The binder covers a patch of Microviridae VP5 made of two helical stretches, a short strand and neighboring loops, where methionines and other nonpolar residues lie among charged ones.

VP5 sequence: MIMQACAVYDKKVNAYMLPQFFRTRGEAMRAFMDAVNSEQAPWKRHAEDYLFCLLGTYDDSSGVTVNKDVPEILMSAMDCVVLDNNNLSSSAALGSA

Starting antibody Fv: VH: EVQLVQSGAEVKKPGSSVKVSCKASGYTSTTYIFSWVRQAPGQGLEWMGEIFIWSGYTYYAQKFQGRVTITADESTSTAYMELSSLRSEDTAVYYCAREEIDGEDDTIYWGQGTLVTVSS VL: NFMLTQPHSVSESPGKTVTISCTRSSGSIKRRAVQWYQQRPGSAPTTVIYRNDERPSGVPDRFSGSIDSSSNSASLTISGLKTEDEADYYCQSYDIDVRQVVFGGGTKLTVL

This is the structural model for those sequences.
Amino acid sequence: MIMQACAVYDKKVNAYMLPQFFRTRGEAMRAFMDAVNSEQAPWKRHAEDYLFCLLGTYDDSSGVTVNKDVPEILMSAMDCVVLDNNNLSSSAALGSA
Amino acid sequence: EVQLVQSGAEVKKPGSSVKVSCKASGYTSTTYIFSWVRQAPGQGLEWMGEIFIWSGYTYYAQKFQGRVTITADESTSTAYMELSSLRSEDTAVYYCAREEIDGEDDTIYWGQGTLVTVSS
Amino acid sequence: NFMLTQPHSVSESPGKTVTISCTRSSGSIKRRAVQWYQQRPGSAPTTVIYRNDERPSGVPDRFSGSIDSSSNSASLTISGLKTEDEADYYCQSYDIDVRQVVFGGGTKLTVL
């Protein structure tokens, strides 16, 4: 199976986090949207700093990884944030998701 | 396959508002982006704004900020674009477009267009 | 903020190959995927290429898309030109930094 290799890029430190592998691009994007809105990662609080990127592919039958020349940006964490009426008014001033 | 059907043509007077609808059928996704694009006679495509359905956030082109409102009703699979303070230069065909995110097919689908004519 | 620049018009004979360019003014063309739309006179646009080089179901394989980092541009190539390919063609990308959709100005393809 050809899997999609995706990672979060942190603009503030100019580095990619550890990659994760997904069956489809849609699965990856949905997983990122869910993660942004969870309490387990800081991405909601600092959504302006994080981009979700497609790095390349991984073939689990051969073990071969093929990287893109330049990572493709799939979405911003700001695109994903679900506004909390109680707490997110200041984040909206940043151009919101 | 998603099909987008827009509301019918409208004739409006300057200073009024118009609200165009875009209903999706064949819908199987809960994660999508609706965009609105217009085309004045003889002109190119001009992006107006979009709504990210999962967040509810809207983003508008700077030119339309303050005059355009984009909304969606998930229960009816319908998106809306309302443009206020109409002027003659707002005469155009208004298109909706929809990008599906949570499947293997993320092709952008287009509605048939809605002609809005602004004349006194 | 960036612009996408397309030639105003291109023409070529039936059976030949045409390439329509789409040049990004600032920042890398590779930062965000490029789409291509076909619009025949009096019709709504339809997608012919998405994500730089992918074809929707039903689009002939004579339509192809590519990216060139050295010229900072995307290209739509149509081989085996047919009279039905006569249309306006628009490229589109997304400015992630300001969250704005960007269209090229459009290219009128004439098949002579």
């Amino acid at each position: 199976m050809i899997m999609q290799a995706c990672a979060v890029y942190d603009k503030k430190v100019n580095a990619y986090m550890l990659p994760q592998f997904f069956r489809t691009r849609g699965e990856a994007m949905r997983a990122f949207m869910d993660a942004v809105n969870s309490e387990q990662a800081p991405w909601k609080r600092h959504a302006e700093d994080y981009l979700f990127c497609l790095l390349g592919t991984y073939d689990d039958s051969s073990g071969v990884t093929v990287n893109k020349d330049v990572p493709e940006i799939l979405m911003s964490a700001m695109d994903c944030v679900v506004l909390d009426n109680n707490n997110l008014s200041s984040s909206a001033a940043l151009g919101s998701a | 396959e998603v099909q987008l059907v827009q509301s019918g043509a409208e004739v409006k007077k300057p200073g009024s508002s118009v609200k165009v609808s875009c209903k999706a059928s064949g819908y199987t996704s809960t994660t999508y982006i609706f965009s609105w694009v217009r085309q004045a006679p003889g002109q190119g495509l001009e992006w107006m704004g979009e709504i990210f359905i999962w967040s509810g956030y809207t983003y508008y082109a700077q030119k339309f900020q303050g005059r355009v409102t984009i909304t969606a009703d998930e229960s009816t699979s319908t998106a809306y674009m309302e443009l206020s303070s109409l002027r003659s230069e707002d005469t155009a065909v208004y298109y909706c477009a929809r990008e599906e995110i949570d499947g293997e097919d993320d092709t952008i689908y287009w509605g048939q267009g809605t002609l809005v004519t602004v004349s006194s | 903020n960036f612009m996408l620049t397309q030639p105003h018009s291109v023409s070529e004979s039936p059976g030949k190959t045409v390439t329509i360019s789409c040049t990004r003014s600032s920042g890398s063309i590779k930062r965000r995927a490029v789409q291509w739309y076909q619009q025949r006179p009096g019709s709504a646009p339809t997608t012919v290429i998405y994500r730089n080089d992918e074809r929707p179901s039903g689009v002939p394989d004579r339509f192809s898309g590519s990216i060139d980092s050295s010229s900072n541009s995307a290209s739509l190539t149509i081989s085996g030109l047919k009279t039905e390919d006569e249309a306006d063609y628009y490229c589109q990308s997304y400015d992630i930094d300001v969250r704005q959709v960007v269209f090229g100005g459009g290219t009128k393809l004439t098949v002579l």

All structures and binding outcomes here are computed predictions, with nothing measured experimentally. H: and L: mark the binder's heavy and light chains, unprefixed residues belong to VP5, and numbering is sequential along each chain. Each mutant is built on the baseline, the best design so far, and only improvements carry forward.

## Mutant 1: H:p.Ser55Ile + H:p.Asp106Glu

H:Ser55 in CDR-H2 hydrogen-bonds to the Asp79 backbone, and H:Asp106 in CDR-H3 forms a salt bridge with Arg25. With both substitutions in place, predicted binding is far weaker than the baseline's. The mutant cannot be placed reliably, and neither substitution can be blamed alone.

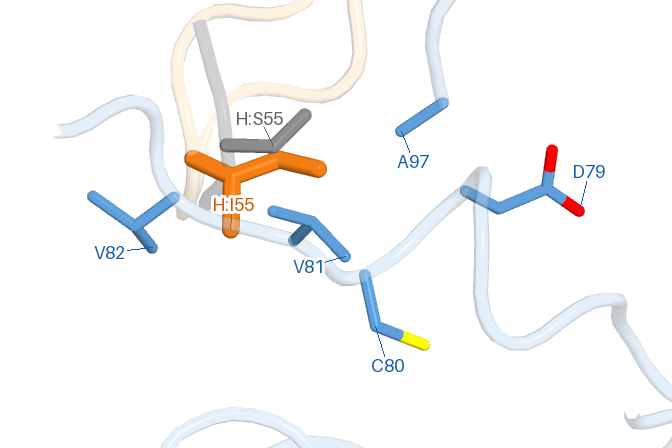
H:p.Ser55Ile overlaid on the baseline pose, with the old side chain gray, the new orange, and target residues Asp79, Cys80, Val81 and Val82 blue. Each close-up shows one of several predicted models, with close polar atoms joined by dashes; the discussion ignores those that don't recur across predictions.

## Mutant 2: H:p.Phe52His

H:Phe52 in CDR-H2 rests against Asp79. The histidine variant is expected to bind more weakly than the baseline. Its binding geometry is uncertain, but a smaller, more polar ring may fill this space less well.

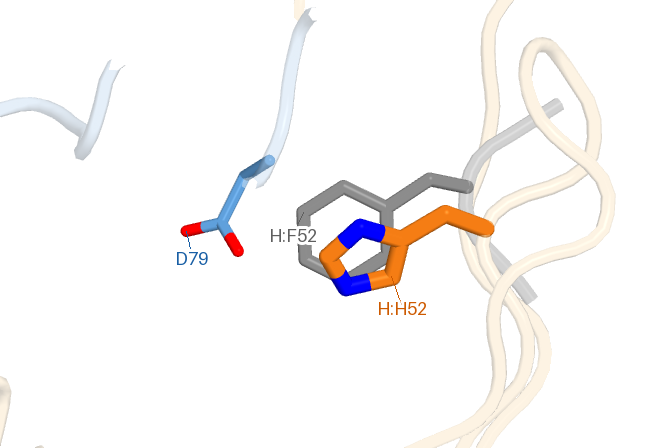
H:p.Phe52His beside Asp79.

## Mutant 3: H:p.Gly103Gln

H:Gly103 in CDR-H3 makes no lasting contact with VP5. Against the baseline, glutamine is predicted to be worse. No dependable pose emerges to explain this, though the loop may need glycine's backbone freedom.

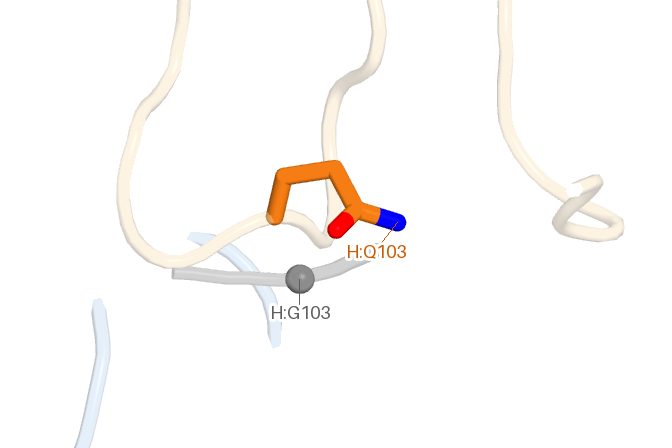
H:p.Gly103Gln overlaid on the baseline pose, with no target residue near enough to draw.

## Mutant 4: L:p.Arg51Gln

L:Arg51 in CDR-L2 pairs with Glu72 but also lies against the like-charged Arg25. For glutamine, the computed verdict is neutral. It still touches Arg25 in a shifted pose, so losing an attraction and a repulsion together may roughly cancel.

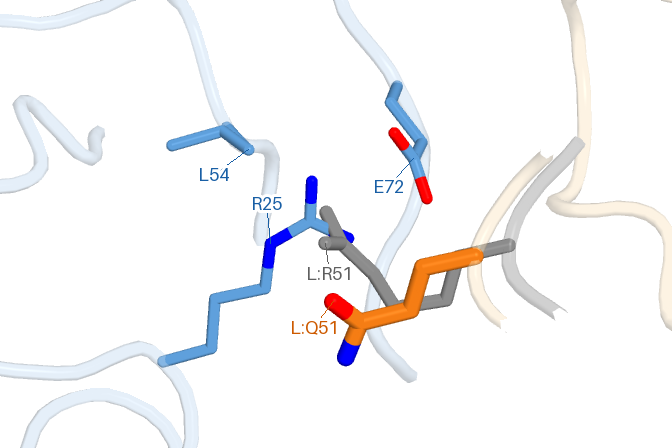
L:p.Arg51Gln with Arg25, Leu54 and Glu72.

## Mutant 5: L:p.Asp97Leu

L:Asp97 in CDR-L3 only grazes Lys11. The binder carrying leucine is predicted to underperform the baseline. Its placement is unresolved, and so slight an original contact explains little.

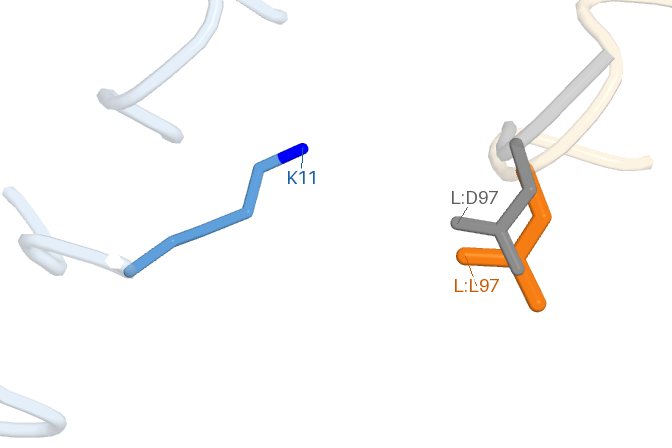
L:p.Asp97Leu near Lys11.

## Mutant 6: H:p.Asp106Asn

This substitution removes the charge that H:Asp106 offers Arg25. With asparagine in place, modelled binding is about the same as the baseline's. The pose shifts, H:Asn106 has no steady partner, and H:Tyr57 meets Val81. The salt bridge appears dispensable.

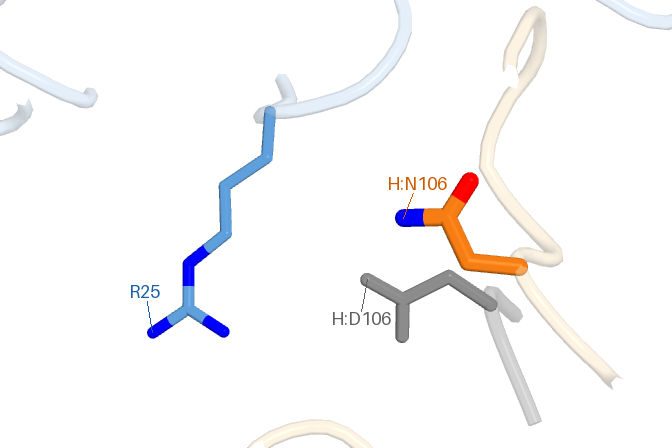
H:p.Asp106Asn near Arg25.

## Mutant 7: L:p.Lys30Gly

L:Lys30 in CDR-L1 forms a salt bridge with Asp69 and leans on Val70. The glycine variant is expected to bind far more strongly, and becomes the baseline. Glycine merely brushes Val70, Pro71 and Glu72, but the binder resettles: L:Ser28 meets Val70, and framework residue L:Ser69 hydrogen-bonds to Asp69. Removing the long side chain plausibly lets these neighbors approach.

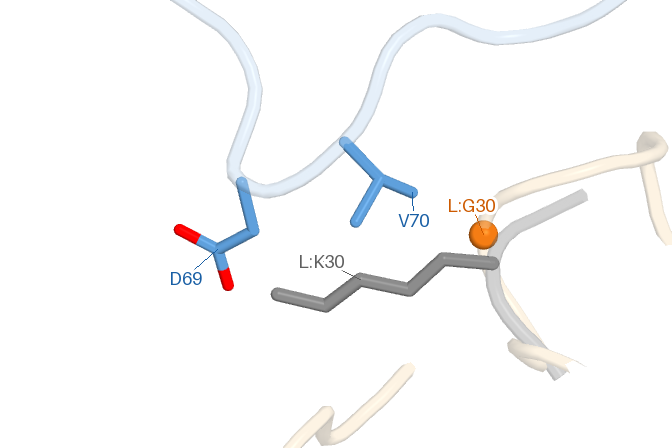
L:p.Lys30Gly with Asp69 and Val70.

## Mutant 8: L:p.Arg32Leu

L:Arg32 in CDR-L1 lies against Ile73 and hydrogen-bonds to the backbone of Ile73 and Leu74. For leucine, the computed verdict is strongly unfavorable. It still touches Ile73 but cannot make those bonds, and the shifted binder loses contacts from H:Thr31, H:Asp102 and L:Ser28, despite a new H:Glu99 salt bridge to Arg25. Arginine probably anchors the binder to the strand.

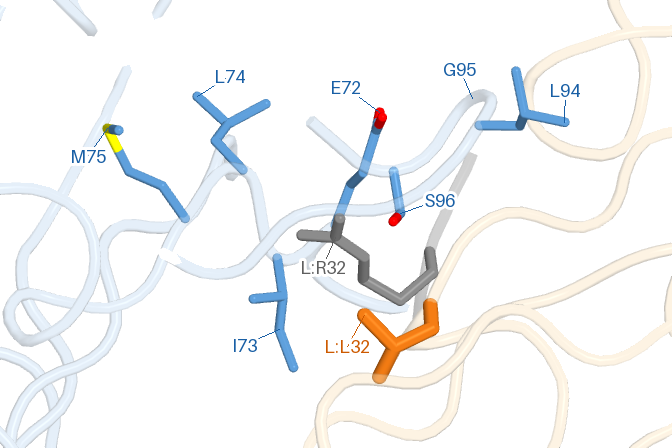
L:p.Arg32Leu beside Glu72, Ile73, Leu74 and Met75.

## Mutant 9: H:p.Thr31Tyr

H:Thr31 in CDR-H1 contacts Met33 on a target helix. The binder carrying tyrosine is predicted to outperform the baseline, and replaces it. Tyrosine keeps the Met33 contact, while in the adjusted pose H:Glu104 bonds with Thr24 and Arg30, and L:Arg99 reaches Asp79. The gain may owe more to this repositioning than to the ring's own contact.

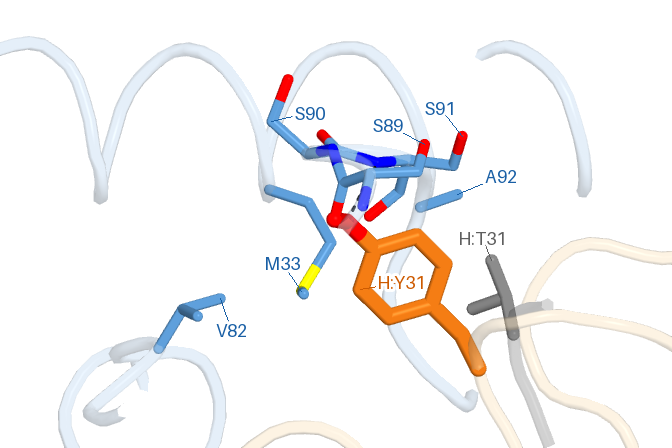
H:p.Thr31Tyr with Met33 and Val82.

## Mutant 10: H:p.Glu99Asp

H:Glu99 in CDR-H3 has no consistent target partner. Compared with the baseline, aspartate is predicted to be worse. It also lacks a partner, but the pose moves: H:Trp54 loses Met75 and Val82, and H:Glu104 its bond to Thr24, although H:Tyr31 gains one to Asp34. The longer acid may support the loop indirectly.

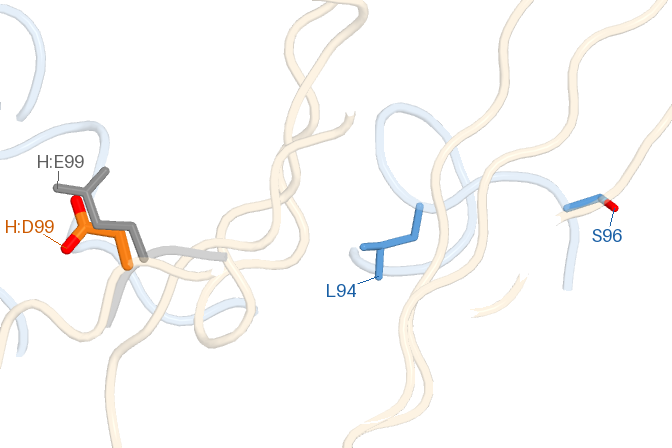
H:p.Glu99Asp with Leu94 and Ser96.

## Mutant 11: H:p.Asp102Leu

H:Asp102 in CDR-H3 sits against Arg30 and makes a backbone hydrogen bond with it. With leucine in place, predicted binding is weaker than the baseline's. Leucine touches Met29 and Arg30, but H:Trp54 leaves Met75 and Val82, and H:Tyr59 loses a bond to Asp79. A small acid likely suits this positively charged spot better.

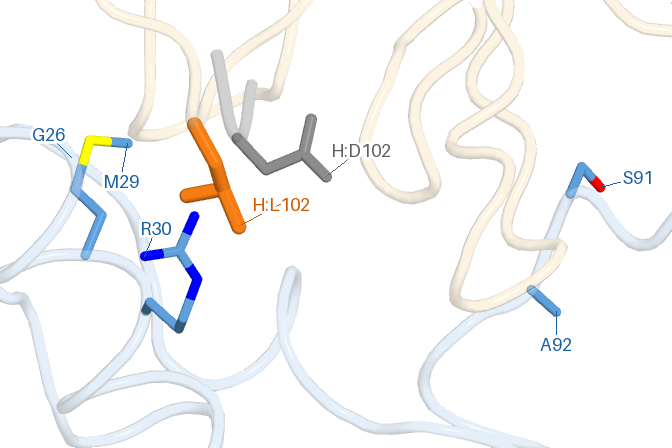
H:p.Asp102Leu with Gly26, Met29 and Arg30.

## Mutant 12: L:p.Arg32Glu

This substitution reverses the charge of L:Arg32, which holds the backbone of Ile73 and Leu74. The variant is expected to bind more weakly than the baseline. Contact with Ile73 survives, but the hydrogen bonds vanish, as do light-chain contacts with Asp69 and Val70. The likely cause is that a carboxylate cannot donate hydrogen bonds to backbone carbonyls.

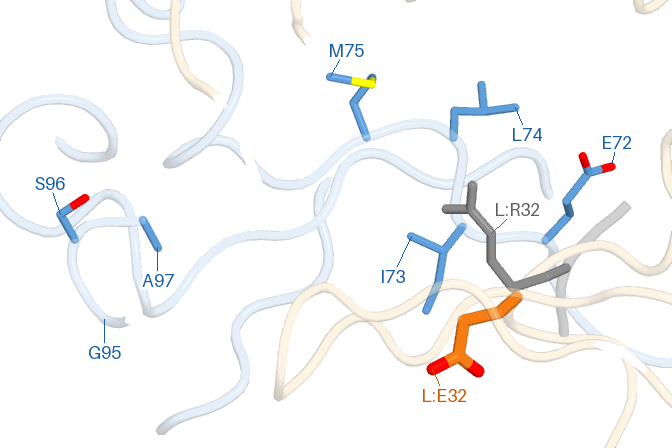
L:p.Arg32Glu beside Glu72, Ile73, Leu74 and Met75.

## Mutant 13: H:p.Tyr57Arg + L:p.Arg51Asn

H:Tyr57 in CDR-H2 touches Leu83, while L:Arg51 contacts both Glu72 and Arg25. Against the baseline, the pair is predicted to be better, and both substitutions carry forward. H:Arg57 keeps Leu83 and adds a hydrogen bond to the Met78 backbone, and L:Asn51 meets Arg25 without charge repulsion. In the shifted pose, L:Asn52 bonds to Glu72, H:Tyr31 bonds to Asp34 and H:Asp102 forms a salt bridge with Arg30, while H:Asp106 loses its bridge to Arg25. Either substitution, or both, could be responsible.

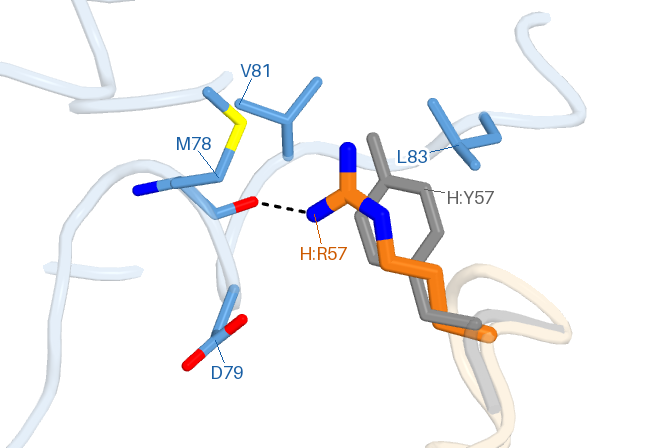
H:p.Tyr57Arg with Met78, Asp79, Val81 and Leu83.

## Mutant 14: H:p.Tyr31Asn

H:Tyr31 now rests on Met33 and hydrogen-bonds to Asp34. For asparagine, the computed verdict is neutral, so tyrosine stays. Asparagine scarcely reaches Met33, and the H:Arg57 contact with Leu83 and the H:Asp102 salt bridge disappear. The contacts do not explain why these losses are tolerated.

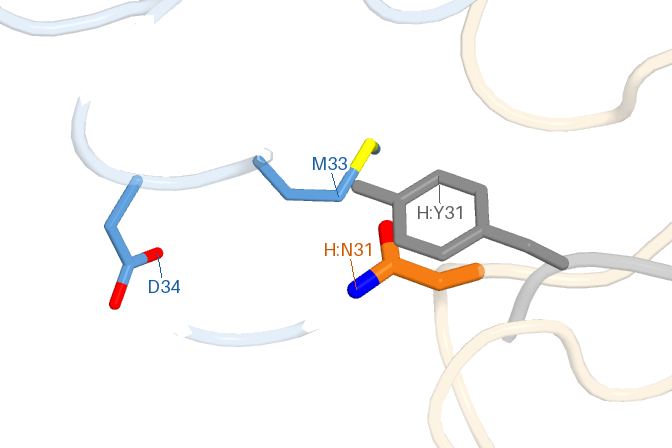
H:p.Tyr31Asn with Met33 and Asp34.

## Mutant 15: H:p.Tyr31Pro + H:p.Asp102Glu

Both original residues face one helix, H:Tyr31 at Met33 and Asp34, and H:Asp102 at Arg30. The binder carrying both substitutions is predicted to underperform the baseline. Proline contacts Arg30 and Met33, glutamate only skims Gly26, Glu27 and Arg30, and H:Ile101 loses Met33 and Met75. Proline's rigidity or glutamate's extra length could be the cause.

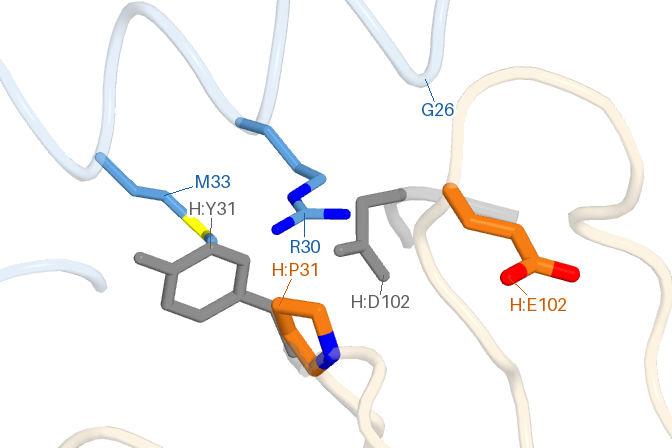
H:p.Tyr31Pro + H:p.Asp102Glu near Gly26, Arg30 and Met33, with the baseline overlaid on the mutant's pose.

## Mutant 16: H:p.Tyr59Asp

H:Tyr59 in CDR-H2 hydrogen-bonds to Asp79. With aspartate in place, modelled binding is weaker than the baseline's. The new residue makes no lasting contact, and both H:Trp54 and H:Ile101 slip off Met75. Aspartate is probably too short, and its charge may repel Asp79.

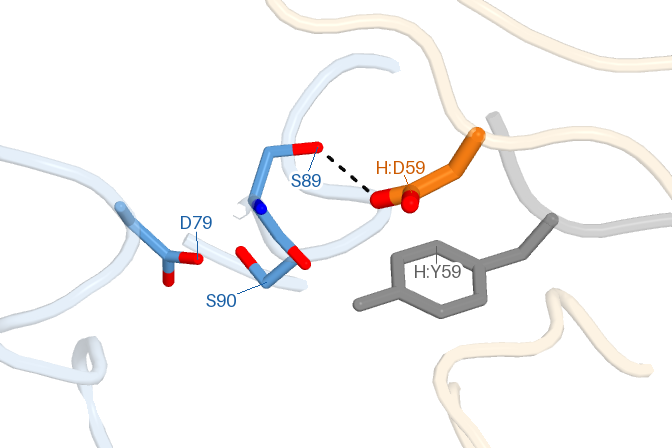
H:p.Tyr59Asp with Asp79, Ser89 and Ser90.

## Mutant 17: H:p.Glu104Arg + L:p.Arg32Pro

H:Glu104 in CDR-H3 hydrogen-bonds to Thr24 and pairs with Arg30, while L:Arg32 grips the strand at Ile73 and Leu74. This variant is expected to bind far more weakly than the baseline. No trustworthy pose results. Repulsion from Arg30 and lost strand hydrogen bonds are both plausible, but cannot be separated.

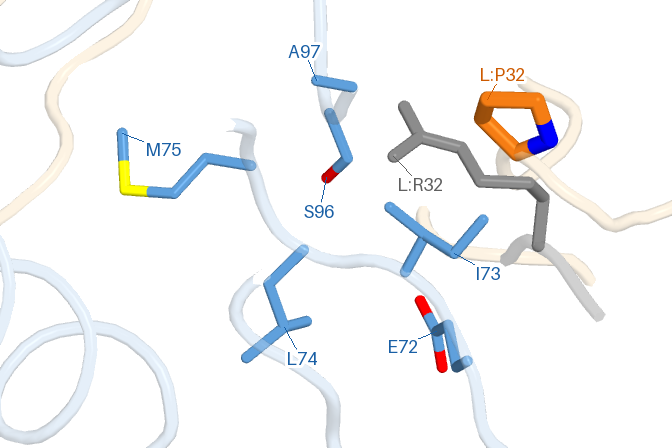
L:p.Arg32Pro beside Glu72, Ile73, Leu74 and Met75.

## The resulting design

The best design carries H:p.Thr31Tyr + H:p.Tyr57Arg + L:p.Lys30Gly + L:p.Arg51Asn. Its interface is confidently modelled, and its predicted binding is far better than the starting design's.

Final sequence: VH: EVQLVQSGAEVKKPGSSVKVSCKASGYTSTYYIFSWVRQAPGQGLEWMGEIFIWSGRTYYAQKFQGRVTITADESTSTAYMELSSLRSEDTAVYYCAREEIDGEDDTIYWGQGTLVTVSS VL: NFMLTQPHSVSESPGKTVTISCTRSSGSIGRRAVQWYQQRPGSAPTTVIYNNDERPSGVPDRFSGSIDSSSNSASLTISGLKTEDEADYYCQSYDIDVRQVVFGGGTKLTVL

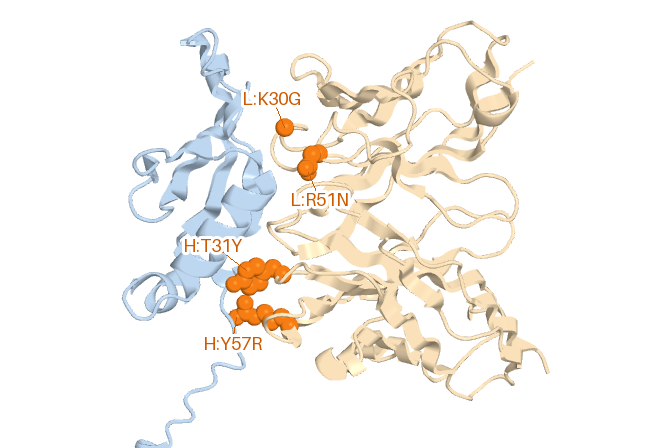
The whole final complex, with VP5 pale blue, the binder pale orange, and side chains that differ from the start as orange spheres.

Along the VP5 strand, the predictions favor a long hydrogen-bond donor, L:Arg32, facing the backbone of Ile73 and Leu74, with tiny L:Gly30 beside the preceding loop. At Arg30, they favor the small acid H:Asp102, accompanied by H:Glu104. Around Asp79, they favor the aromatic H:Phe52 and H:Tyr59. The nonpolar H:Trp54 and H:Ile101 cover Met33 and Met75, although neither is varied here. H:Arg57 and neutral L:Asn51 are favored as a pair, while H:Tyr31 and H:Asp106 each tolerate asparagine.

The predictions argue against replacing L:Arg32 with a nonpolar or acidic residue, H:Tyr59 with an acid, or H:Asp102 with leucine. They also favor keeping H:Glu99, H:Gly103 and L:Asp97, which seem to matter despite having little direct contact with VP5.